# How a minibinder meets a Nocardia toxin

The starting design is a 63-residue minibinder that lays an N-terminal loop and two helices against a Nocardia toxin of the death-on-curing family, from a type II toxin-antitoxin system. Nothing here is measured: all structures and effects on binding are computed.

Target, possibly one domain of the protein: MTEYLTVGDLLKVNAAVLGAEWPAIRDAGLVAAAAARPAATVFGEDAYPDLAGKVAAMMHSLVRSHPFLDGNKRTGWVAARLLARLNDHTIALTENEAFDLVVELAAVDTEVPALAKRLKVEPIT

Starting binder: ELFAGISSSELTEMAKDIENEPDKEILKEKIKKFIEKYPKENKKAIKEFLIDFHENKNLLEFL

A model of the two together, with the target as the first chain:
Amino acid sequence: MTEYLTVGDLLKVNAAVLGAEWPAIRDAGLVAAAAARPAATVFGEDAYPDLAGKVAAMMHSLVRSHPFLDGNKRTGWVAARLLARLNDHTIALTENEAFDLVVELAAVDTEVPALAKRLKVEPIT
Amino acid sequence: ELFAGISSSELTEMAKDIENEPDKEILKEKIKKFIEKYPKENKKAIKEFLIDFHENKNLLEFL
């Protein structure tokens, strides 16, 4: 059974990456949408049936929809790693690959399936 | 909820506390004490989250 991050978890991640006491919320509805996206269904079926797609979908929303005033890239990356790890997976990217991917996602809209492939979400053995 | 029972300011304080901890044994003890209260399945994710602030601070700083 897949474990998910909550809105509360995303808010705490944002505050932590900013080094702040409080999250820098721009749009609470967009934070909620990002949190809900991994578990989204279409006609009763998972919109993102595998974990890589679920992680990519949440990260895509956090980086692209700008739910926070600051730290959307950092929040998106850290939350993606947390969601993967909570489900016994890793994101198998080097630091340089992660930087390039996140910066590129912020600049150019990358579709979720392509992002999922680039993230290299892999089981921990 | 992964961070149940902890405020955003408390998590941020913990992240700052371990970010520049020079003693590896003290680092391990701080993380161990912090995650002690969480279910086993959450401990691994929380541990990795905290270690990121110590081990991957360049990536976090430049994003």

The binder's loop makes backbone hydrogen bonds to target Asp9 and Lys12, while helix 1 follows the target backbone from Ala15 to Glu21. Helix 3 covers a hydrophobic surface formed by target Trp77, Val78, Leu82 and Phe99, and pairs acidic side chains with target Arg81 and Arg85.

Each round mutates the parent, meaning the best binder so far.

## Helix 3 and the N-terminal loop

How does K44R bind compared with the parent? It is predicted to bind far more weakly. Binder Lys44 only brushes target Arg85 and Asp88, and arginine finds no lasting partner. Although the charge is conserved, the binder shifts, and its Ser8 and Ser9 lose contacts with target Lys12 and Glu21.

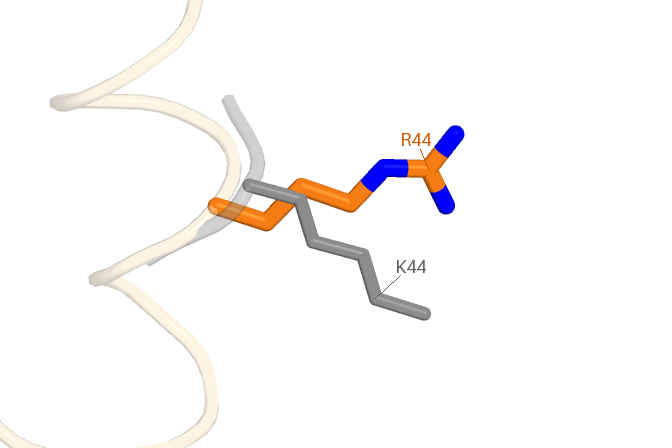
K44R, with the old binder overlaid on the new pose and no target residue near enough to draw; close-ups show old side chains in gray, new ones in orange and target residues in blue. Each close-up shows one of several predicted models, with close polar atoms joined by dashes; the description keeps to bonds found in a majority of the models.

Does F49Y weaken or strengthen the grip? The model says it weakens it. Both rings rest against target Val78 and Leu82, and binder Asn56 gains a hydrogen bond to target Trp77. The likely cost is placing tyrosine's polar hydroxyl in greasy surroundings.

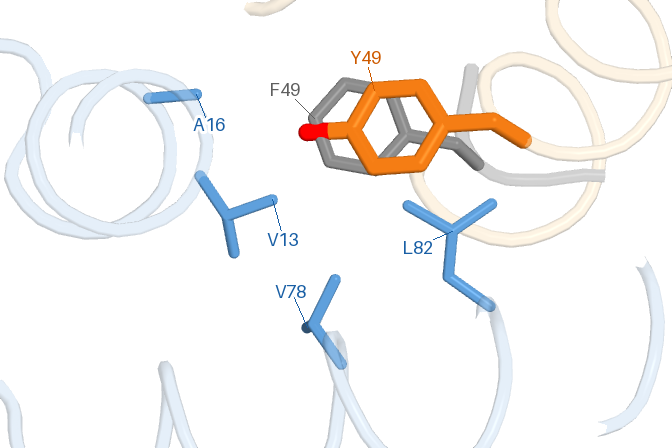
F49Y beside target Val13, Ala16, Val78 and Leu82.

If the binder carried F3Y/N56M, would it bind more strongly? No, predicted binding is far weaker, and the binder cannot be placed reliably. The parent's Phe3 nestles against target Asp9, Lys12 and Leu82, while its Asn56 only grazes target Arg81 and Glu95. An added hydroxyl may disturb the loop, but the two mutations cannot be judged separately.

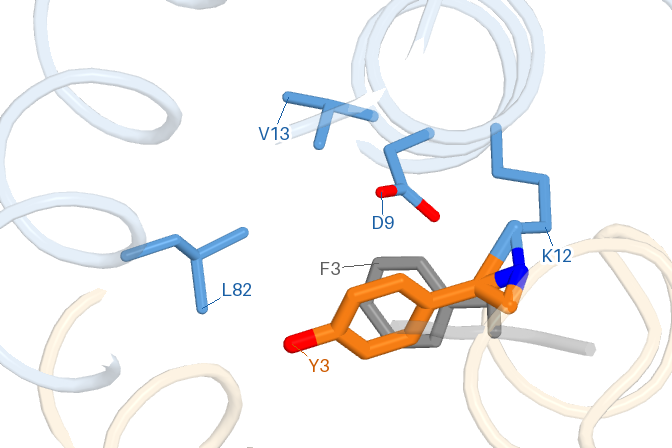
F3Y among target Asp9, Lys12, Val13 and Leu82.

## Helix 1 and the two ends of the binder

How does S7G/T12G compare with the parent? It is computed to bind far more weakly, with no trustworthy pose. Binder Ser7 hardly reaches target Lys12, but binder Thr12 hydrogen-bonds to the backbone of target Ala15, Ala16 and Ala20. Glycine removes that hydroxyl, and two glycines may also loosen the start of helix 1.

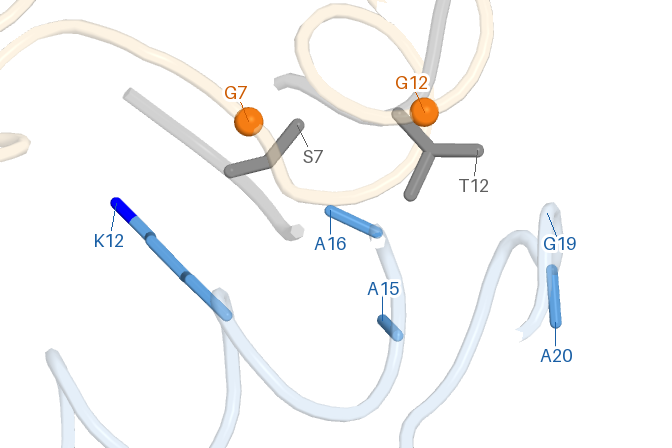
S7G/T12G near target Lys12, Ala15, Ala16, Gly19 and Ala20.

Does F62W loosen or tighten the hold? It greatly loosens the predicted hold, leaving the binder's placement uncertain. Binder Phe62 makes only glancing contact with target Phe99. The larger ring may not fit, though so slight a contact does not explain the loss.

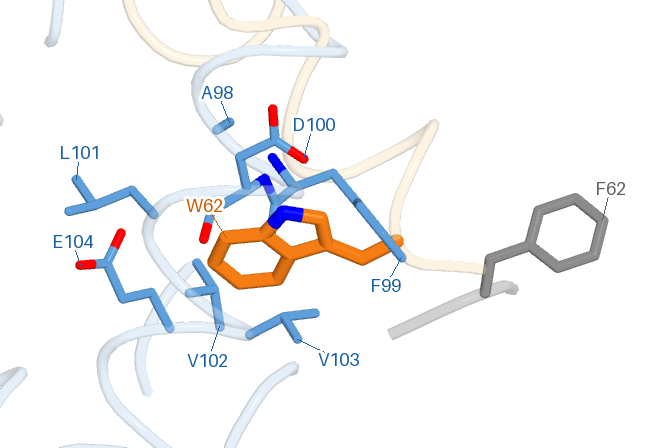
F62W overlaid on the parent's pose, beside target residues Ala98 through Glu104.

Would F3I/N56D make binding stronger? No, it is predicted to weaken sharply, and no convincing complex emerges. Branched isoleucine may fit poorly where the binder's flat Phe3 ring meets target Lys12 and Leu82. Aspartate also adds a charge near target Arg81 and Glu95, so this round cannot assign blame.

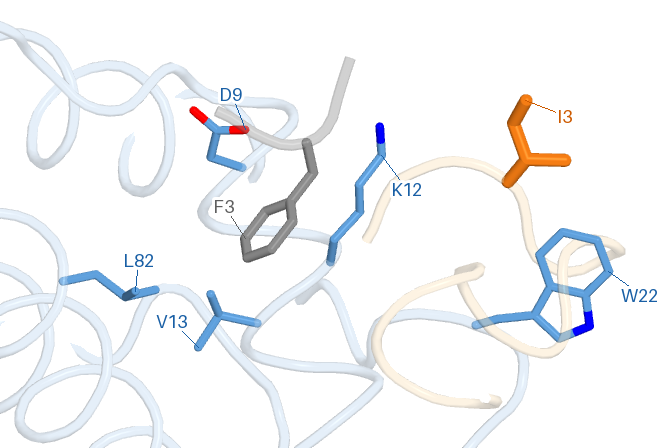
F3I overlaid on the parent's pose, with target Asp9, Lys12, Val13, Trp22 and Leu82.

How does I6L/T12V bind relative to the parent? More weakly, in the model. Binder Leu6 keeps the backbone hydrogen bond to target Lys12. Binder Val12 fills threonine's space but cannot make its hydrogen bonds to the target backbone, and binder Ser8 loses its bond to target Glu21. The missing hydroxyl is a plausible cause, though T12V is not tested alone.

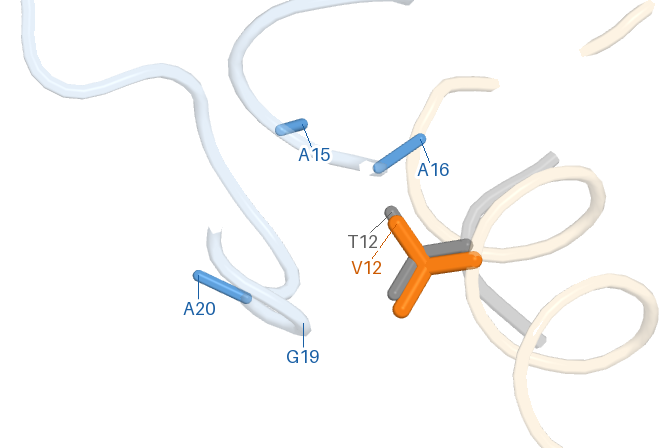
T12V against target Ala15, Ala16, Gly19 and Ala20.

## The charged rim

Does K44R/F62R weaken or strengthen the grip? It strengthens the predicted grip, and this variant becomes the parent. Two marginal binder positions now have partners. Arg44 forms a salt bridge with target Asp88, while Arg62 bridges to target Glu95, hydrogen-bonds to target Asn96 and lies against target Phe99.

Arginine's long stem and charged tip seem well suited to a ring flanked by polar groups. Since K44R alone fares badly, adding F62R makes the difference, but whether F62R needs K44R is unknown.

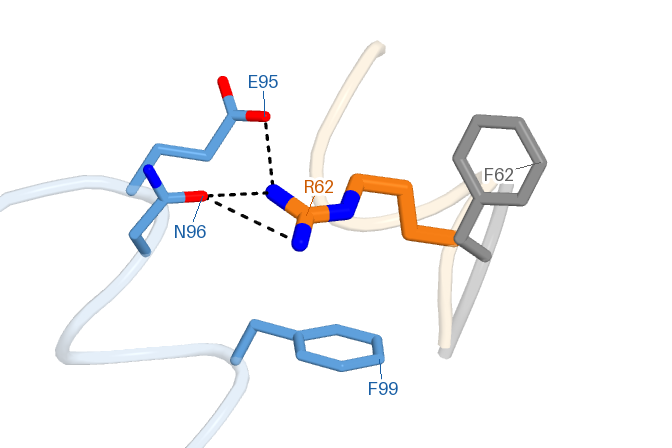
F62R with target Glu95, Asn96 and Phe99.

If the binder carried E1S, would it hold more strongly? No, predicted binding stays about the same, and the parent is kept. Binder Glu1 pairs with target Lys12 but sits near the like charge of target Asp9. Serine gives up the salt bridge and hydrogen-bonds to that aspartate, apparently an even trade.

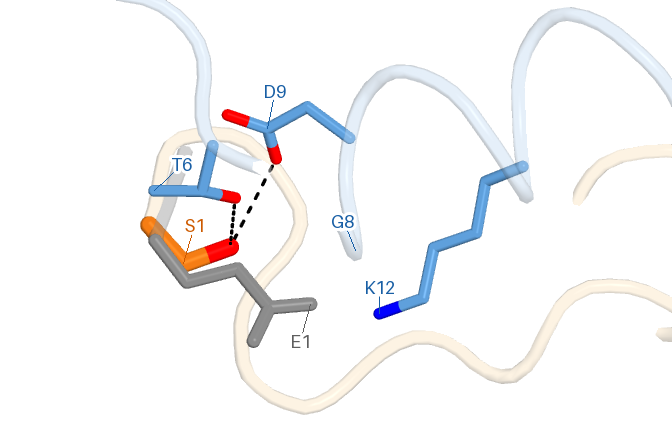
E1S near target Thr6, Gly8, Asp9 and Lys12.

How does N56D alone compare with the parent? It is predicted to bind more tightly and is carried forward. Binder Asp56 retains asparagine's hydrogen bond to target Trp77 and adds a salt bridge to target Arg81. Binder Glu55 now also pairs with that arginine, and binder Asp52 with target Arg85. This acidic cluster probably complements the basic patch. The result casts suspicion on F3I in the earlier pair, although the parent was different then.

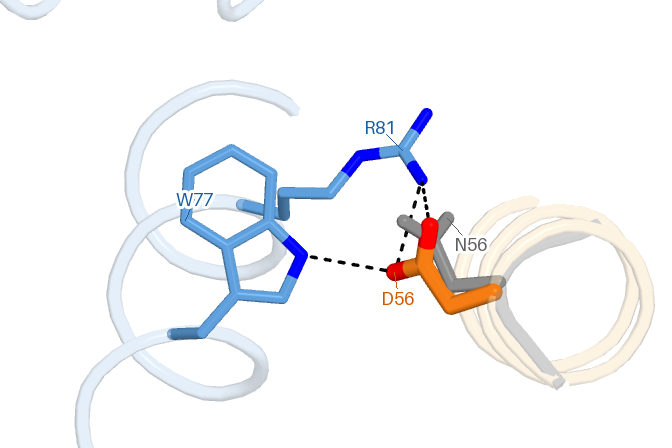
N56D beside target Trp77 and Arg81.

## Along helices 1 and 3

Does S8T/E19M loosen or tighten the hold? Neither: the computed hold is essentially unchanged, so the parent stays. Binder Ser8 leans on target Lys12 and hydrogen-bonds to the backbone of target Glu21, whereas threonine only skims the area. Binder position 19 has no steady partner either way. The serine's hydrogen bond appears dispensable here.

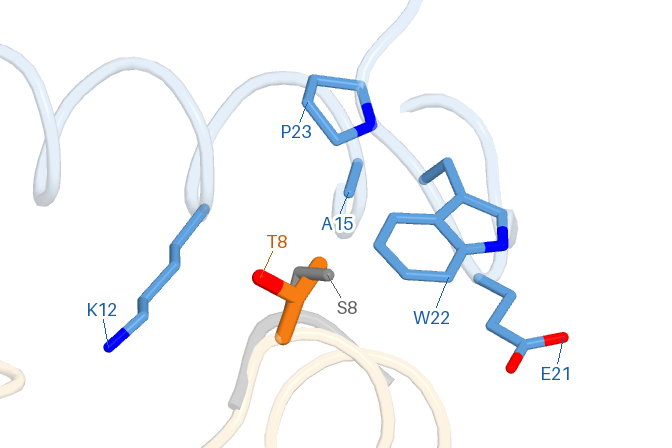
S8T near target Lys12, Ala15, Glu21, Trp22 and Pro23.

Would E1S/D52I strengthen binding? No, it is expected to stay about level, and neither mutation is kept. Binder Ser1 again hydrogen-bonds to target Asp9. Binder Ile52 loses aspartate's salt bridges to target Arg81 and Arg85, but rests against both and reaches target Leu82. Hydrophobic contact may repay the lost charge pairing.

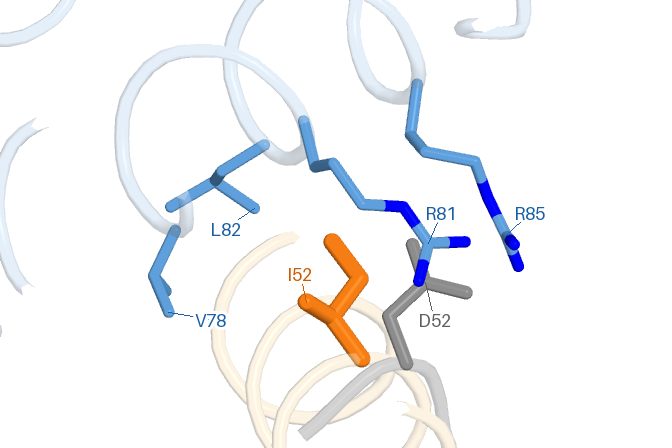
D52I among target Val78, Arg81, Leu82 and Arg85.

How does F49E bind compared with the parent? Far more weakly, by prediction, with no dependable bound arrangement. Binder Phe49 covers target Val78 and Leu82, and glutamate would bring a charge onto that nonpolar surface. Together with F49Y, this suggests the site tolerates polarity poorly.

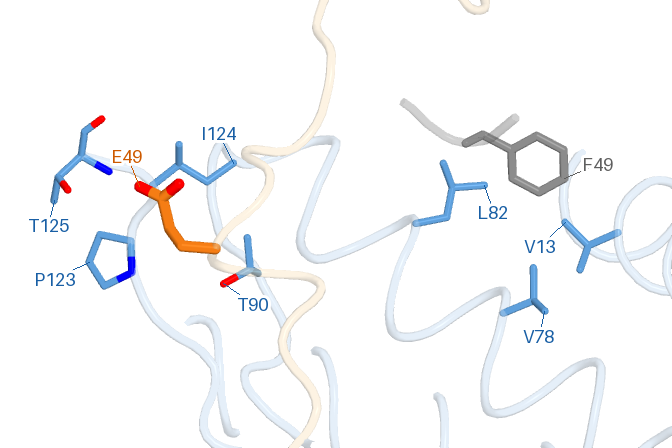
F49E overlaid on the parent's pose, with nearby target residues including Val13, Val78 and Leu82.

Does E19M by itself weaken or strengthen the grip? Neither, according to the model, and the parent stands. Glutamate and methionine alike make no sustained contact with the target. Binder Lys16 loses a hydrogen bond to the backbone of target Gly19, without evident cost.

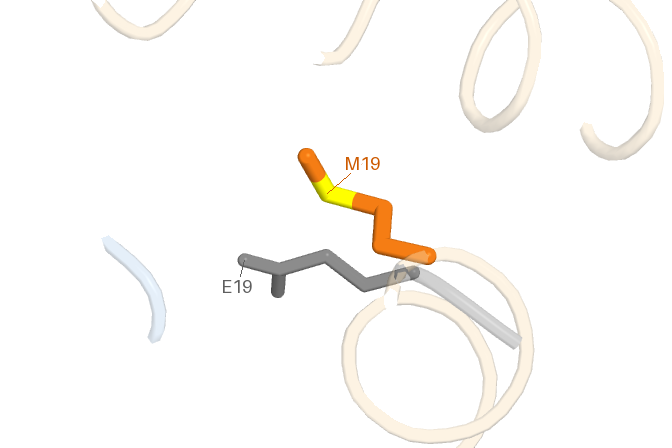
E19M, with no target residue close enough to draw.

If the binder carried just D52I, would it bind more strongly? No, computed binding is much the same, so aspartate stays. Isoleucine exchanges the salt bridges for nonpolar contact with target Arg81 and Leu82. This position seems to straddle charged and hydrophobic surfaces, where either chemistry can serve.

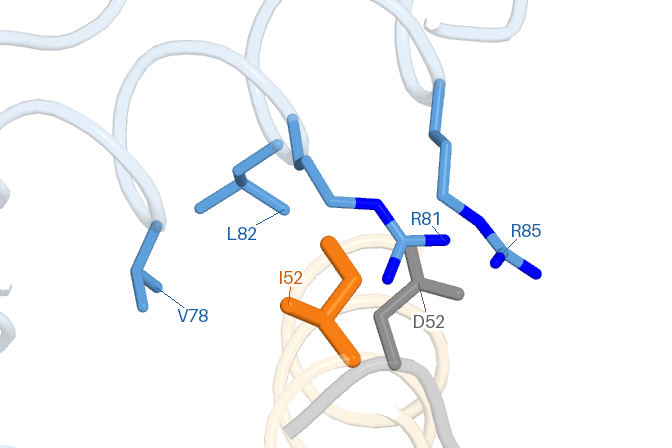
D52I alone, with target Val78, Arg81, Leu82 and Arg85.

How does S9K compare with the parent? It is predicted to bind about equally well and is not adopted. Lysine, like serine, lies against target Glu21, but no salt bridge appears. Placing opposite charges near each other does not guarantee that they pair.

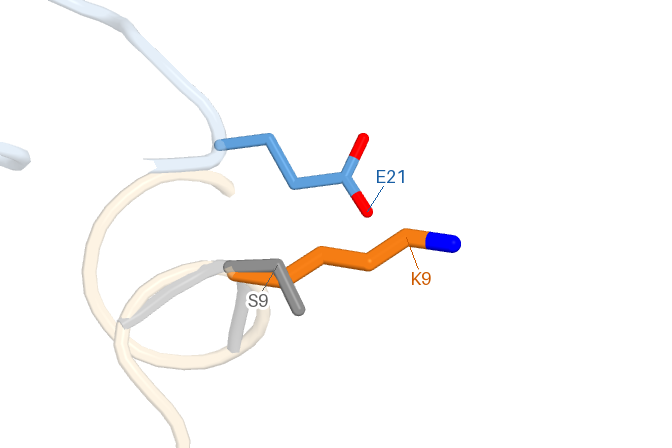
S9K beside target Glu21.

## The whole interface

The best design carries K44R/N56D/F62R. It has a confidently modelled interface and is predicted to bind far better than the starting design.

Final binder: ELFAGISSSELTEMAKDIENEPDKEILKEKIKKFIEKYPKENKRAIKEFLIDFHEDKNLLERL

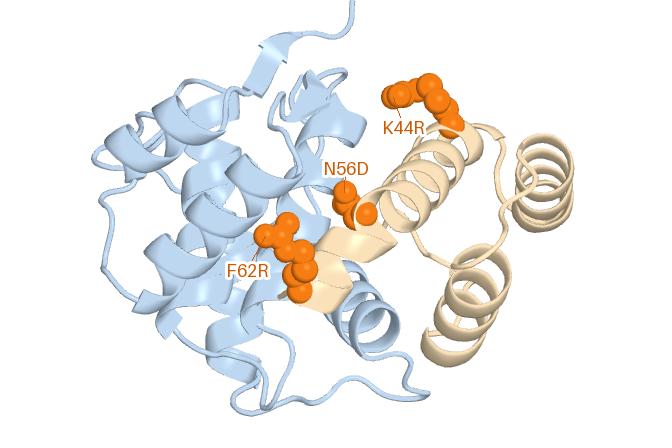
The final complex, with the target pale blue, the binder pale orange and the K44R/N56D/F62R side chains as orange spheres.

The predictions favor a hydrophobic center with matched charges around it. Binder Phe49 covers target Val78 and Leu82, with binder Phe3 meeting the same leucine from the loop. The binder's Phe53, Leu59, Leu60 and Leu63 extend this surface, though no round tests them. On helix 1, the model appears to prefer Thr12, whose hydroxyl bonds to the target backbone.

At the rim, the favored binder residues are Asp56, facing target Trp77 and Arg81, and Arg62, facing target Glu95, Asn96 and Phe99, accompanied by Arg44 opposite target Asp88. Binder positions 1, 8, 9, 19 and 52 accept the substitutions tried with little predicted change.

The predictions argue against polar or charged groups at binder position 49, tryptophan at 62, and Arg44 without Arg62. They also discourage replacing Phe3 or removing the Thr12 hydroxyl, although that evidence comes only from paired mutations.